Nanobody design against a Bacteroidota lipocalin-like protein

The starting design is a 120-residue nanobody that sets all three of its binding loops, the CDRs, against a lipocalin-like domain-containing protein from Bacteroidota. Nothing here is measured in a lab: structures and outcomes alike are computed.

Target sequence: MDVQNISGSYVYRSLLNSPYLGEDFYKLKFGEGLMTITQQENGDFTGDFDMGDNYLMTLEGTVYNDGTNTNFKMRAIGVDTTPTKGWIYDYQGIVVPDWPNGIDQILTVVGSVIRVVDHGISKAGVTATFYMVYRG

Starting design: QVQLQESGGGLVQAGGSLRLSCAASGRTFDINILAWFRQTPGKEREFVAAIDFILGINLYADSVKGRLTISRGNAKNTVSLQMNVLKPDDTAVYYCAAIVQYKMKDKLYWGQGTQVTVSS

Folding the sequences together gives this model.
């Protein structure tokens, strides 16, 4: 199986897809935290997502090569004993390809995230753009 | 911590106008939406109007469209609700809300409320 291994720890950030340029950039922050990925040889993985303040989620997903991209799909599920109880977020994206002339390039996953179910005051269907940056 | 202070409530005759104001203070940089809700005794709070700073749009409940206008105030993190052609059904306590929405860790802050009474 020739699939890129993405196991490791990542800084996760996501940004709202706002077409309105009139607000400060930092107001676009949708989520942030640390993700840890443990991948099997077949590309399936599990992991953890820690947003601080005991906001924890578990991760399940897969990476696969379609001949053009290394695709990334993931579901984050809230941990019942934390404020994230009942949360579900879905992710889809790609492992960012290296540039031929890039220097010290860092393994990065980029894509779209969606809130799958309502929680708190937020409705299902809200989307954002995410990236995960490898840290070790 | 976000603190909200409403002003501008009172008694008005049907057909009249009022302007409500709400100022947010504290950790306001996380606030995505400033909104007005209203509540009559024995009922749940209902949405009235909001400014969504992320989408750059104003939102209104169907029951108030065309009569109520939300706008940014002159001061930073301040919103106003211009209320025209008021009806007795508009009588309620009006609450300002500061909404940390469009974040995974969402949060909602409420003001103390201001009474609006519309007499026949």
């Amino acid at each position: 199986m020739d699939v890129q291994n993405i196991s490791g720890s990542y800084v996760y950030r996501s940004l709202l897809n706002s077409p309105y340029l009139g607000e400060d950039f930092y107001k676009l922050k949708f989520g942030e935290g640390l993700m840890t990925i443990t991948q099997q040889e077949n590309g399936d993985f599990t992991g953890d997502f820690d947003m601080g303040d005991n906001y924890l989620m578990t991760l399940e997903g897969t990476v696969y090569n379609d001949g053009t991209n290394t695709n990334f799909k993931m579901r984050a599920i809230g941990v019942d004993t934390t404020p994230t109880k009942g949360w579900i977020y879905d992710y889809q994206g790609i492992v960012v390809p290296d540039w031929p002339n890039g220097i010290d390039q860092i393994l990065t996953v980029v894509g779209s995230v969606i809130r799958v179910v309502d929680h708190g005051i937020s409705k299902a269907g809200v989307t954002a753009t995410f990236y995960m940056v490898y840290r070790g | 911590q976000v603190q909200l202070q409403e002003s501008g409530g009172g008694l008005v005759q049907a057909g009249g106008s009022l302007r409500l104001s709400c100022a947010a203070s504290g950790r306001t940089f996380d606030i995505n939406i400033l909104a007005w809700f209203r509540q009559t005794p024995g009922k749940e709070r209902e949405f009235v109007a909001a400014i969504d700073f992320i989408l750059g749009i104003n939102l209104y409940a169907d029951s108030v469209k065309g009569r109520l206008t939300i706008s940014r105030g002159n001061a930073k993190n301040t919103v106003s609700l211009q209320m025209n052609v008021l009806k007795p059904d508009d009588t309620a306590v009006y609450y300002c809300a500061a909404i940390v929405q469009y974040k995974m860790k969402d949060k909602l802050y409420w003001g103390q409320g201001t009474q609006v009474t519309v007499s026949s």

Numbering is sequential along each chain, not by an antibody scheme, and residues belong to the binder unless labelled as the target's. The CDR1 backbone hydrogen-bonds to target Lys27. In CDR2, Ile54 rests against target Leu16 and Lys27, and Phe53 against target Glu23, which forms a salt bridge with framework Arg72. CDR3 places Met104 among target Phe30, Phe49, Met51 and Tyr89, and Asp106 beside target Ile121 and Ser122. Each variant is built on the best design so far, called the baseline.

Q: Claim: the Asn32Asp+Asp106Asn variant is a better predicted binder than the baseline. Agree or disagree?

A: Disagree; it's about equal, so the baseline stays. Position 32 in CDR1 only grazes target Lys27 either way. Uncharged Asn106 still hydrogen-bonds to target Ser122, and trades bonds to the backbone of target Ile121 and Ser122 for one to that of target His119, perhaps an even exchange.

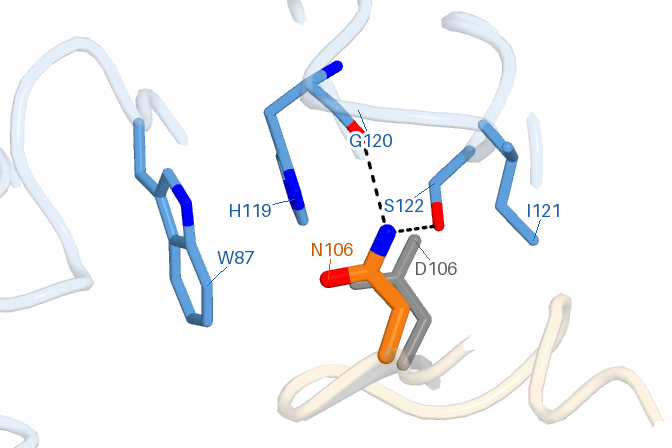
Asp106Asn near target His119, Ile121 and Ser122, with the old side chain gray, the new one orange and target residues blue. Dashes in these pictures mark polar contacts in a single prediction; some don't hold up in repeat predictions, and the text doesn't count them.

Q: Is the Gly56Ile variant predicted to bind worse than the baseline?

A: No, they're comparable, and the substitution is not kept. Gly56 in CDR2 only brushes target Tyr20. The isoleucine cannot be placed reliably, so contacts explain little here.

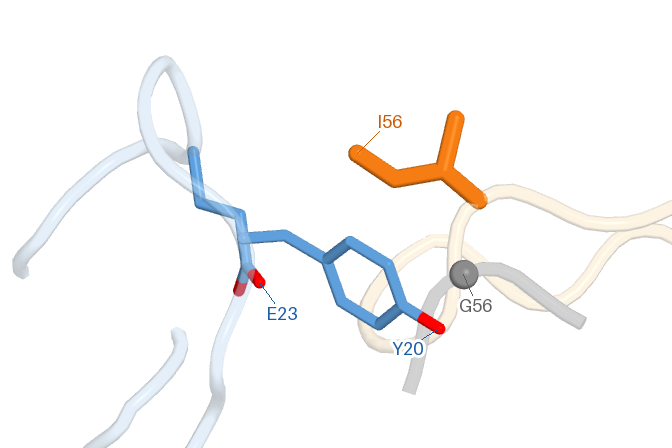
Gly56Ile with target Tyr20 and Glu23.

Q: How should the Leu55Gly variant rank against the baseline in predicted binding?

A: Far above it, and it becomes the baseline. Leu55 in CDR2 has no lasting contact, and glycine merely skims target Tyr20. The larger changes are in CDR3: Gln101 meets target Phe30, Tyr102 leaves target Leu16 for target Asp53 and Tyr55, and Lys103 loses hydrogen bonds to target Lys29 and Arg115. Glycine's flexibility may let the binder settle differently, but its own contacts do not explain the gain.

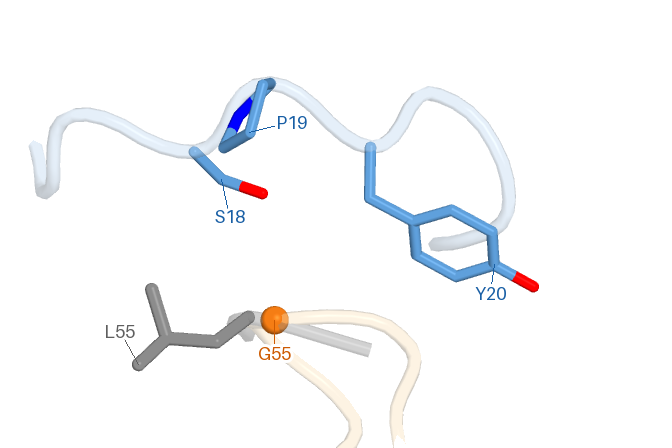
Leu55Gly with target Ser18, Pro19 and Tyr20.

Q: How does Asp30Gly+Asn32Asp change predicted affinity?

A: It probably lowers it, so the pair is dropped. Gly30 loses a faint contact with target Tyr26 and Lys27, while position 32 stays marginal. Between them, Ile31 loses its backbone hydrogen bond to target Lys27, suggesting that CDR1 is less well positioned.

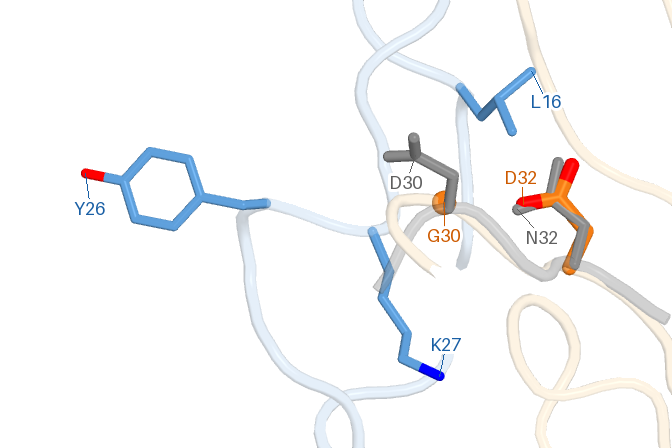
Asp30Gly+Asn32Asp with target Leu16, Tyr26 and Lys27.

Q: I need predicted binding at least as good as the baseline's. Does Phe53Ile clear that bar?

A: No, it falls short. The phenyl ring lies against target Glu23, which isoleucine hardly reaches. Neighboring Ile54 also loses its packing on target Leu16 and its backbone hydrogen bond to target Ser18, so the ring may help seat CDR2.

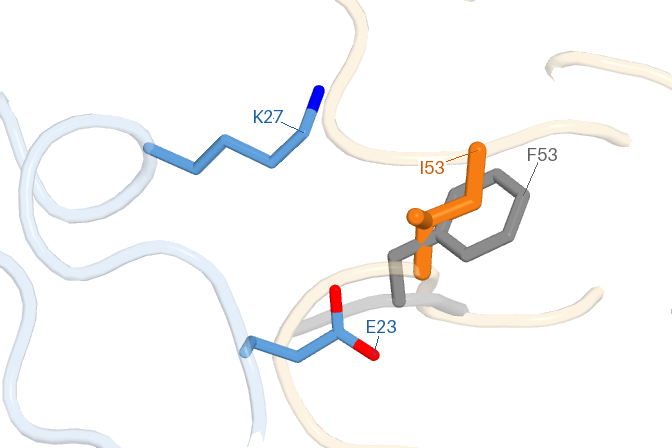
Phe53Ile with target Glu23 and Lys27.

Q: Claim: the Ile31Asp+Ile54Pro variant is a better predicted binder than the baseline. Agree or disagree?

A: Disagree; it is expected to bind far worse. Asp31 touches target Lys27 without the former backbone hydrogen bond. Pro54 gives up target Leu16, Ser18, Lys27 and Leu28 for target Glu23, from which Phe53 and Arg72 disengage. Proline restricts the backbone and lacks an amide hydrogen, which may matter, but either substitution could contribute.

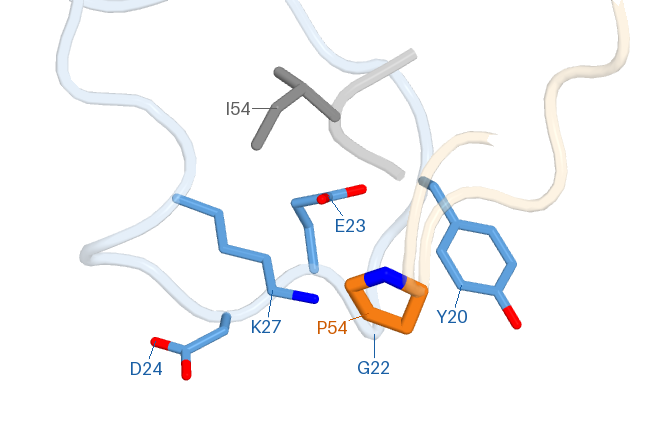
Ile54Pro with target Glu23 and Lys27, the old binder overlaid on the new pose.

Q: Is the Phe29Arg+Gly56Ile variant predicted to bind worse than the baseline?

A: No, they're comparable, and the baseline stays. In CDR1, Arg29 turns a glancing contact into a salt bridge with target Asp24, packing against target Tyr26 and a backbone hydrogen bond to target Lys27. Ile56 leans on target Tyr20. However, Phe53 loses target Glu23, possibly offsetting these additions.

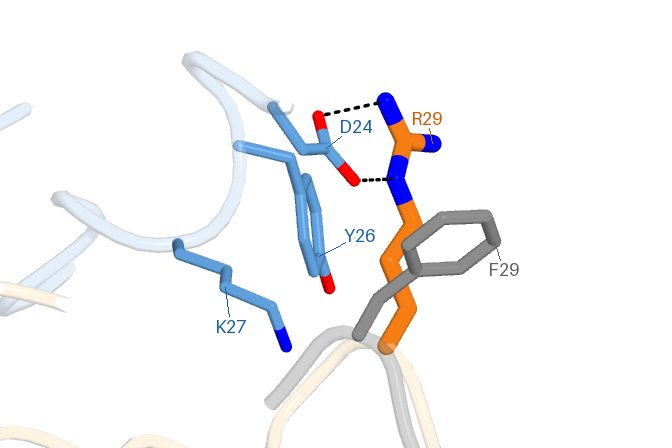
Phe29Arg with target Asp24, Tyr26 and Lys27.

Q: How should the Phe53Ile+Asp106Ser variant rank against the baseline in predicted binding?

A: Below it. Ser106 preserves the contacts with target Ile121 and Ser122, and this time Ile53 does lie against target Glu23 and Lys27. The contacts do not explain the drop, though it matches the result for Phe53Ile alone.

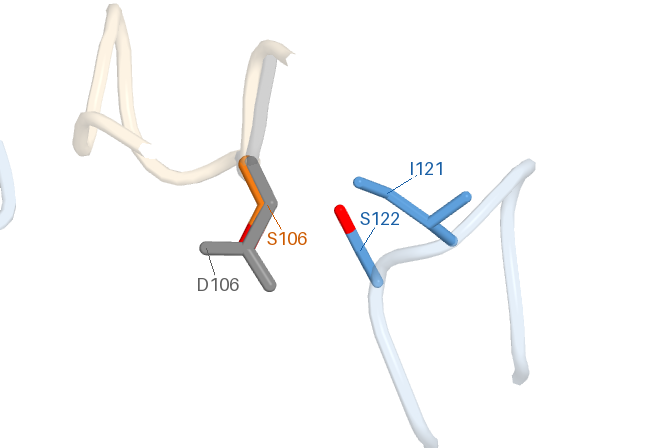
Asp106Ser with target Ile121 and Ser122.

Q: How does Gln101Asn+Met104Glu change predicted affinity?

A: It probably lowers it sharply. Asn101 still meets target Phe30. Glu104 keeps the backbone hydrogen bonds to target Phe30, Tyr89 and Arg115 but loses methionine's contact with target Phe49 and Met51. A charge in this hydrophobic pocket is a plausible cause, although neither substitution is tested alone.

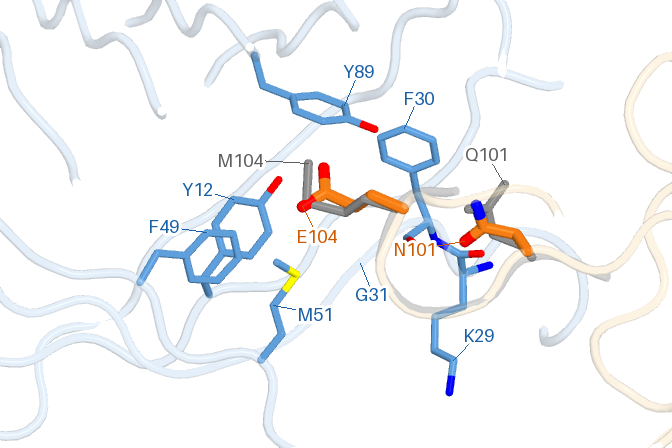
Gln101Asn+Met104Glu with target Phe30, Phe49, Met51 and Tyr89.

Q: I need predicted binding at least as good as the baseline's. Does Phe53Leu+Leu108Phe clear that bar?

A: No, it falls short. In CDR3, Phe108 sits more fully against target Ile121 than leucine does, but Leu53 scarcely reaches target Glu23. As with isoleucine, hydrophobicity alone seems not to replace the ring at 53.

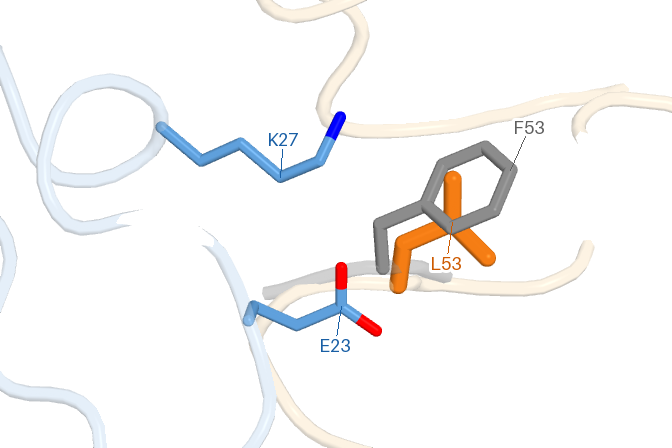
Phe53Leu with target Glu23 and Lys27.

Q: Claim: the Ile54Asn+Tyr102Ile variant is a better predicted binder than the baseline. Agree or disagree?

A: Disagree; it is expected to bind worse. Polar Asn54 adds a hydrogen bond to the backbone of target Lys27 but leaves hydrophobic target Leu16, and Phe53 slips off target Glu23. Ile102 loses tyrosine's contacts with target Asp53 and Tyr55. Lost packing at either site could be responsible.

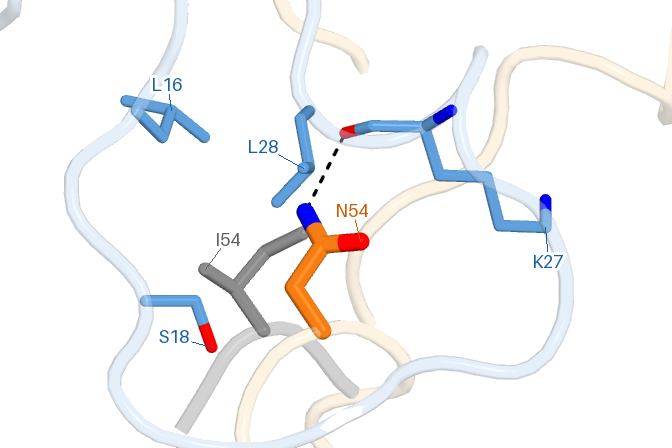
Ile54Asn with target Leu16, Ser18, Lys27 and Leu28.

Q: Is the Tyr102Phe variant predicted to bind worse than the baseline?

A: No, they're comparable, and tyrosine stays. Removing the hydroxyl removes the hydrogen bond to target Asp53, while the ring remains against target Tyr55. That bond therefore appears dispensable.

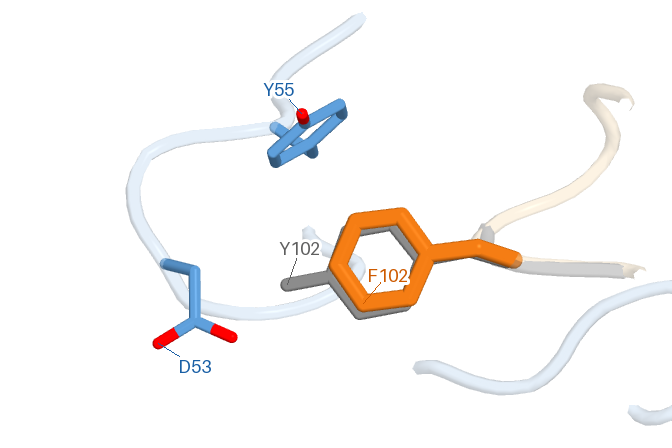
Tyr102Phe with target Asp53 and Tyr55.

Q: How should the Lys105Arg+Asp106Leu variant rank against the baseline in predicted binding?

A: Above it, and both substitutions carry forward. Arg105 keeps lysine's contact with target Trp87 and adds a hydrogen bond to target Tyr55. Leu106, like aspartate, touches target Ile121 and bonds through its backbone to target Ser122. A nonpolar side chain may suit that isoleucine better, but the credit cannot be divided.

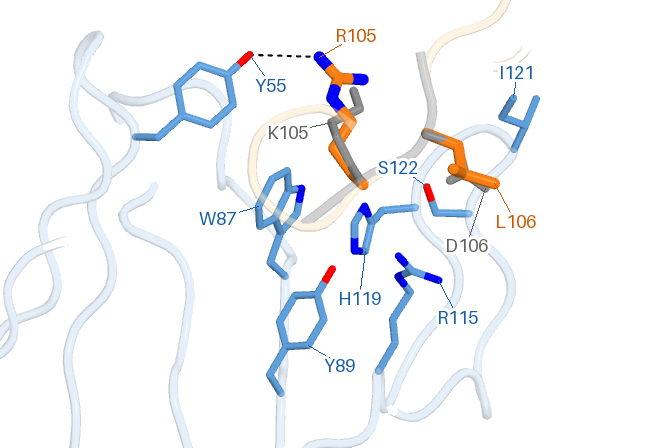
Lys105Arg+Asp106Leu with target Tyr55, Trp87, Ile121 and Ser122.

Q: How does Arg105Gln+Lys107Leu change predicted affinity?

A: It probably raises it, giving a new baseline. Gln105 stays against target Trp87 without the bond to target Tyr55, and position 107 only grazes target Ile121 either way. Shedding positive charge near target Arg115 might help, but the contacts do not account for the gain.

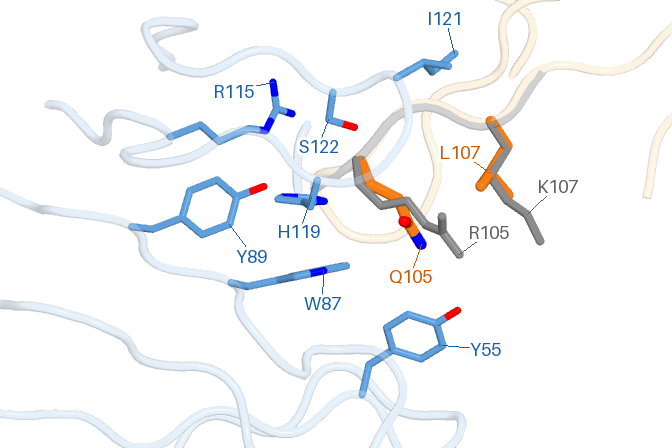
Arg105Gln+Lys107Leu with target Tyr55, Trp87, Arg115 and Ile121.

Q: I need predicted binding at least as good as the baseline's. Does Asn32Ala+Phe53Asn clear that bar?

A: No, it falls short. Ala32 loses light contact with target Leu16 and Lys27, and small, polar Asn53 only brushes target Glu23 and Lys27. Ile31 loses its hydrogen bond to target Lys27, and Ile54 parts from target Leu16 and Ser18, suggesting that both loops loosen.

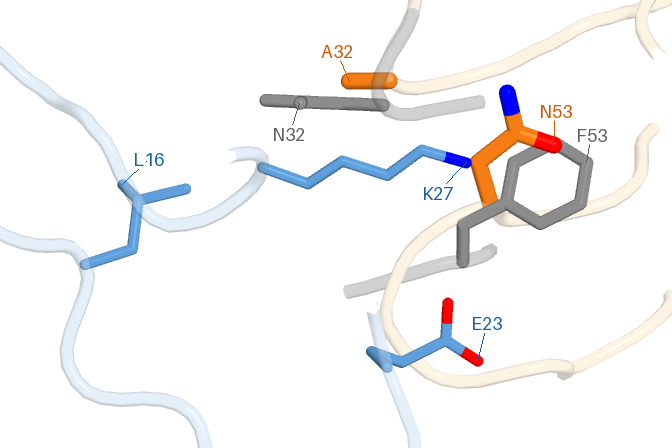
Asn32Ala+Phe53Asn with target Leu16, Glu23 and Lys27.

Q: Claim: the Lys103Gly+Leu106Asp variant is a better predicted binder than the baseline. Agree or disagree?

A: Disagree; it is expected to bind far worse. In the baseline, Lys103 lies along target Met51 and Tyr55 and forms a salt bridge with target Asp53. Glycine offers only a backbone hydrogen bond to target Arg115, and Asp106 lacks the bond to target Ser122. The binder shifts, pulling Ile31, Phe53 and Ile54 from some of their contacts. New ones, including a salt bridge from Asp30 to target Lys27, apparently cannot compensate.

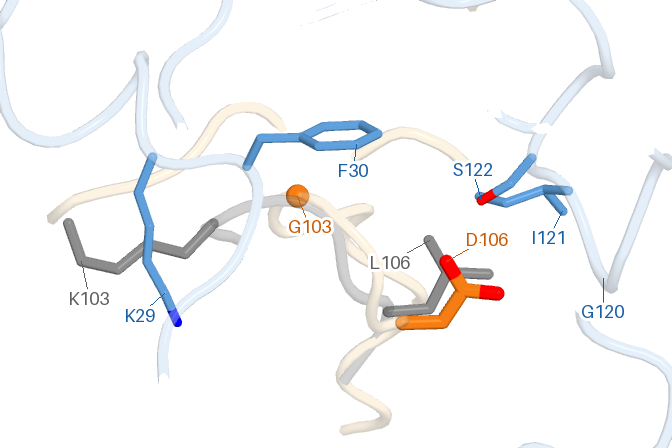
Lys103Gly+Leu106Asp with target Phe30, Ile121 and Ser122, the old binder overlaid on the new pose.

The best design overall carries Leu55Gly+Lys105Gln+Asp106Leu+Lys107Leu. It is predicted to bind far better than the start, with a confidently modelled interface.

Final design: QVQLQESGGGLVQAGGSLRLSCAASGRTFDINILAWFRQTPGKEREFVAAIDFIGGINLYADSVKGRLTISRGNAKNTVSLQMNVLKPDDTAVYYCAAIVQYKMQLLLYWGQGTQVTVSS

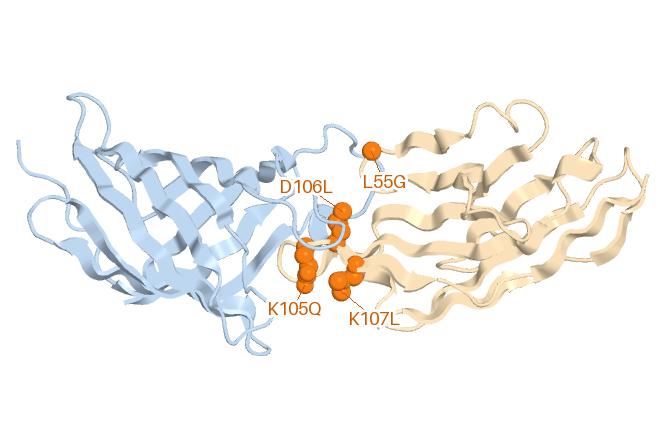
The final complex, with the target pale blue, the binder pale orange and side chains changed from the start as orange spheres.

The predictions favor a binder that holds two patches of this target. At one, they favor an aromatic Phe53 against target Glu23 and Lys27, a hydrophobic Ile54 against target Leu16 and Leu28, and glycine over leucine at 55, supported by Arg72 and the CDR1 backbone. At the other, they favor Met104 in the hydrophobic pocket, a long, positive Lys103 at target Asp53, and an aromatic ring at 102 against target Tyr55. Uncharged Gln105, Leu106 and Leu107 do best as a set, near target Trp87 and Ile121.

The predictions disfavor isoleucine, leucine or asparagine at 53. On evidence from paired substitutions only, they also disfavor proline or asparagine at 54, glutamate at 104, glycine at 103, and changes that break the Ile31 backbone bond to target Lys27.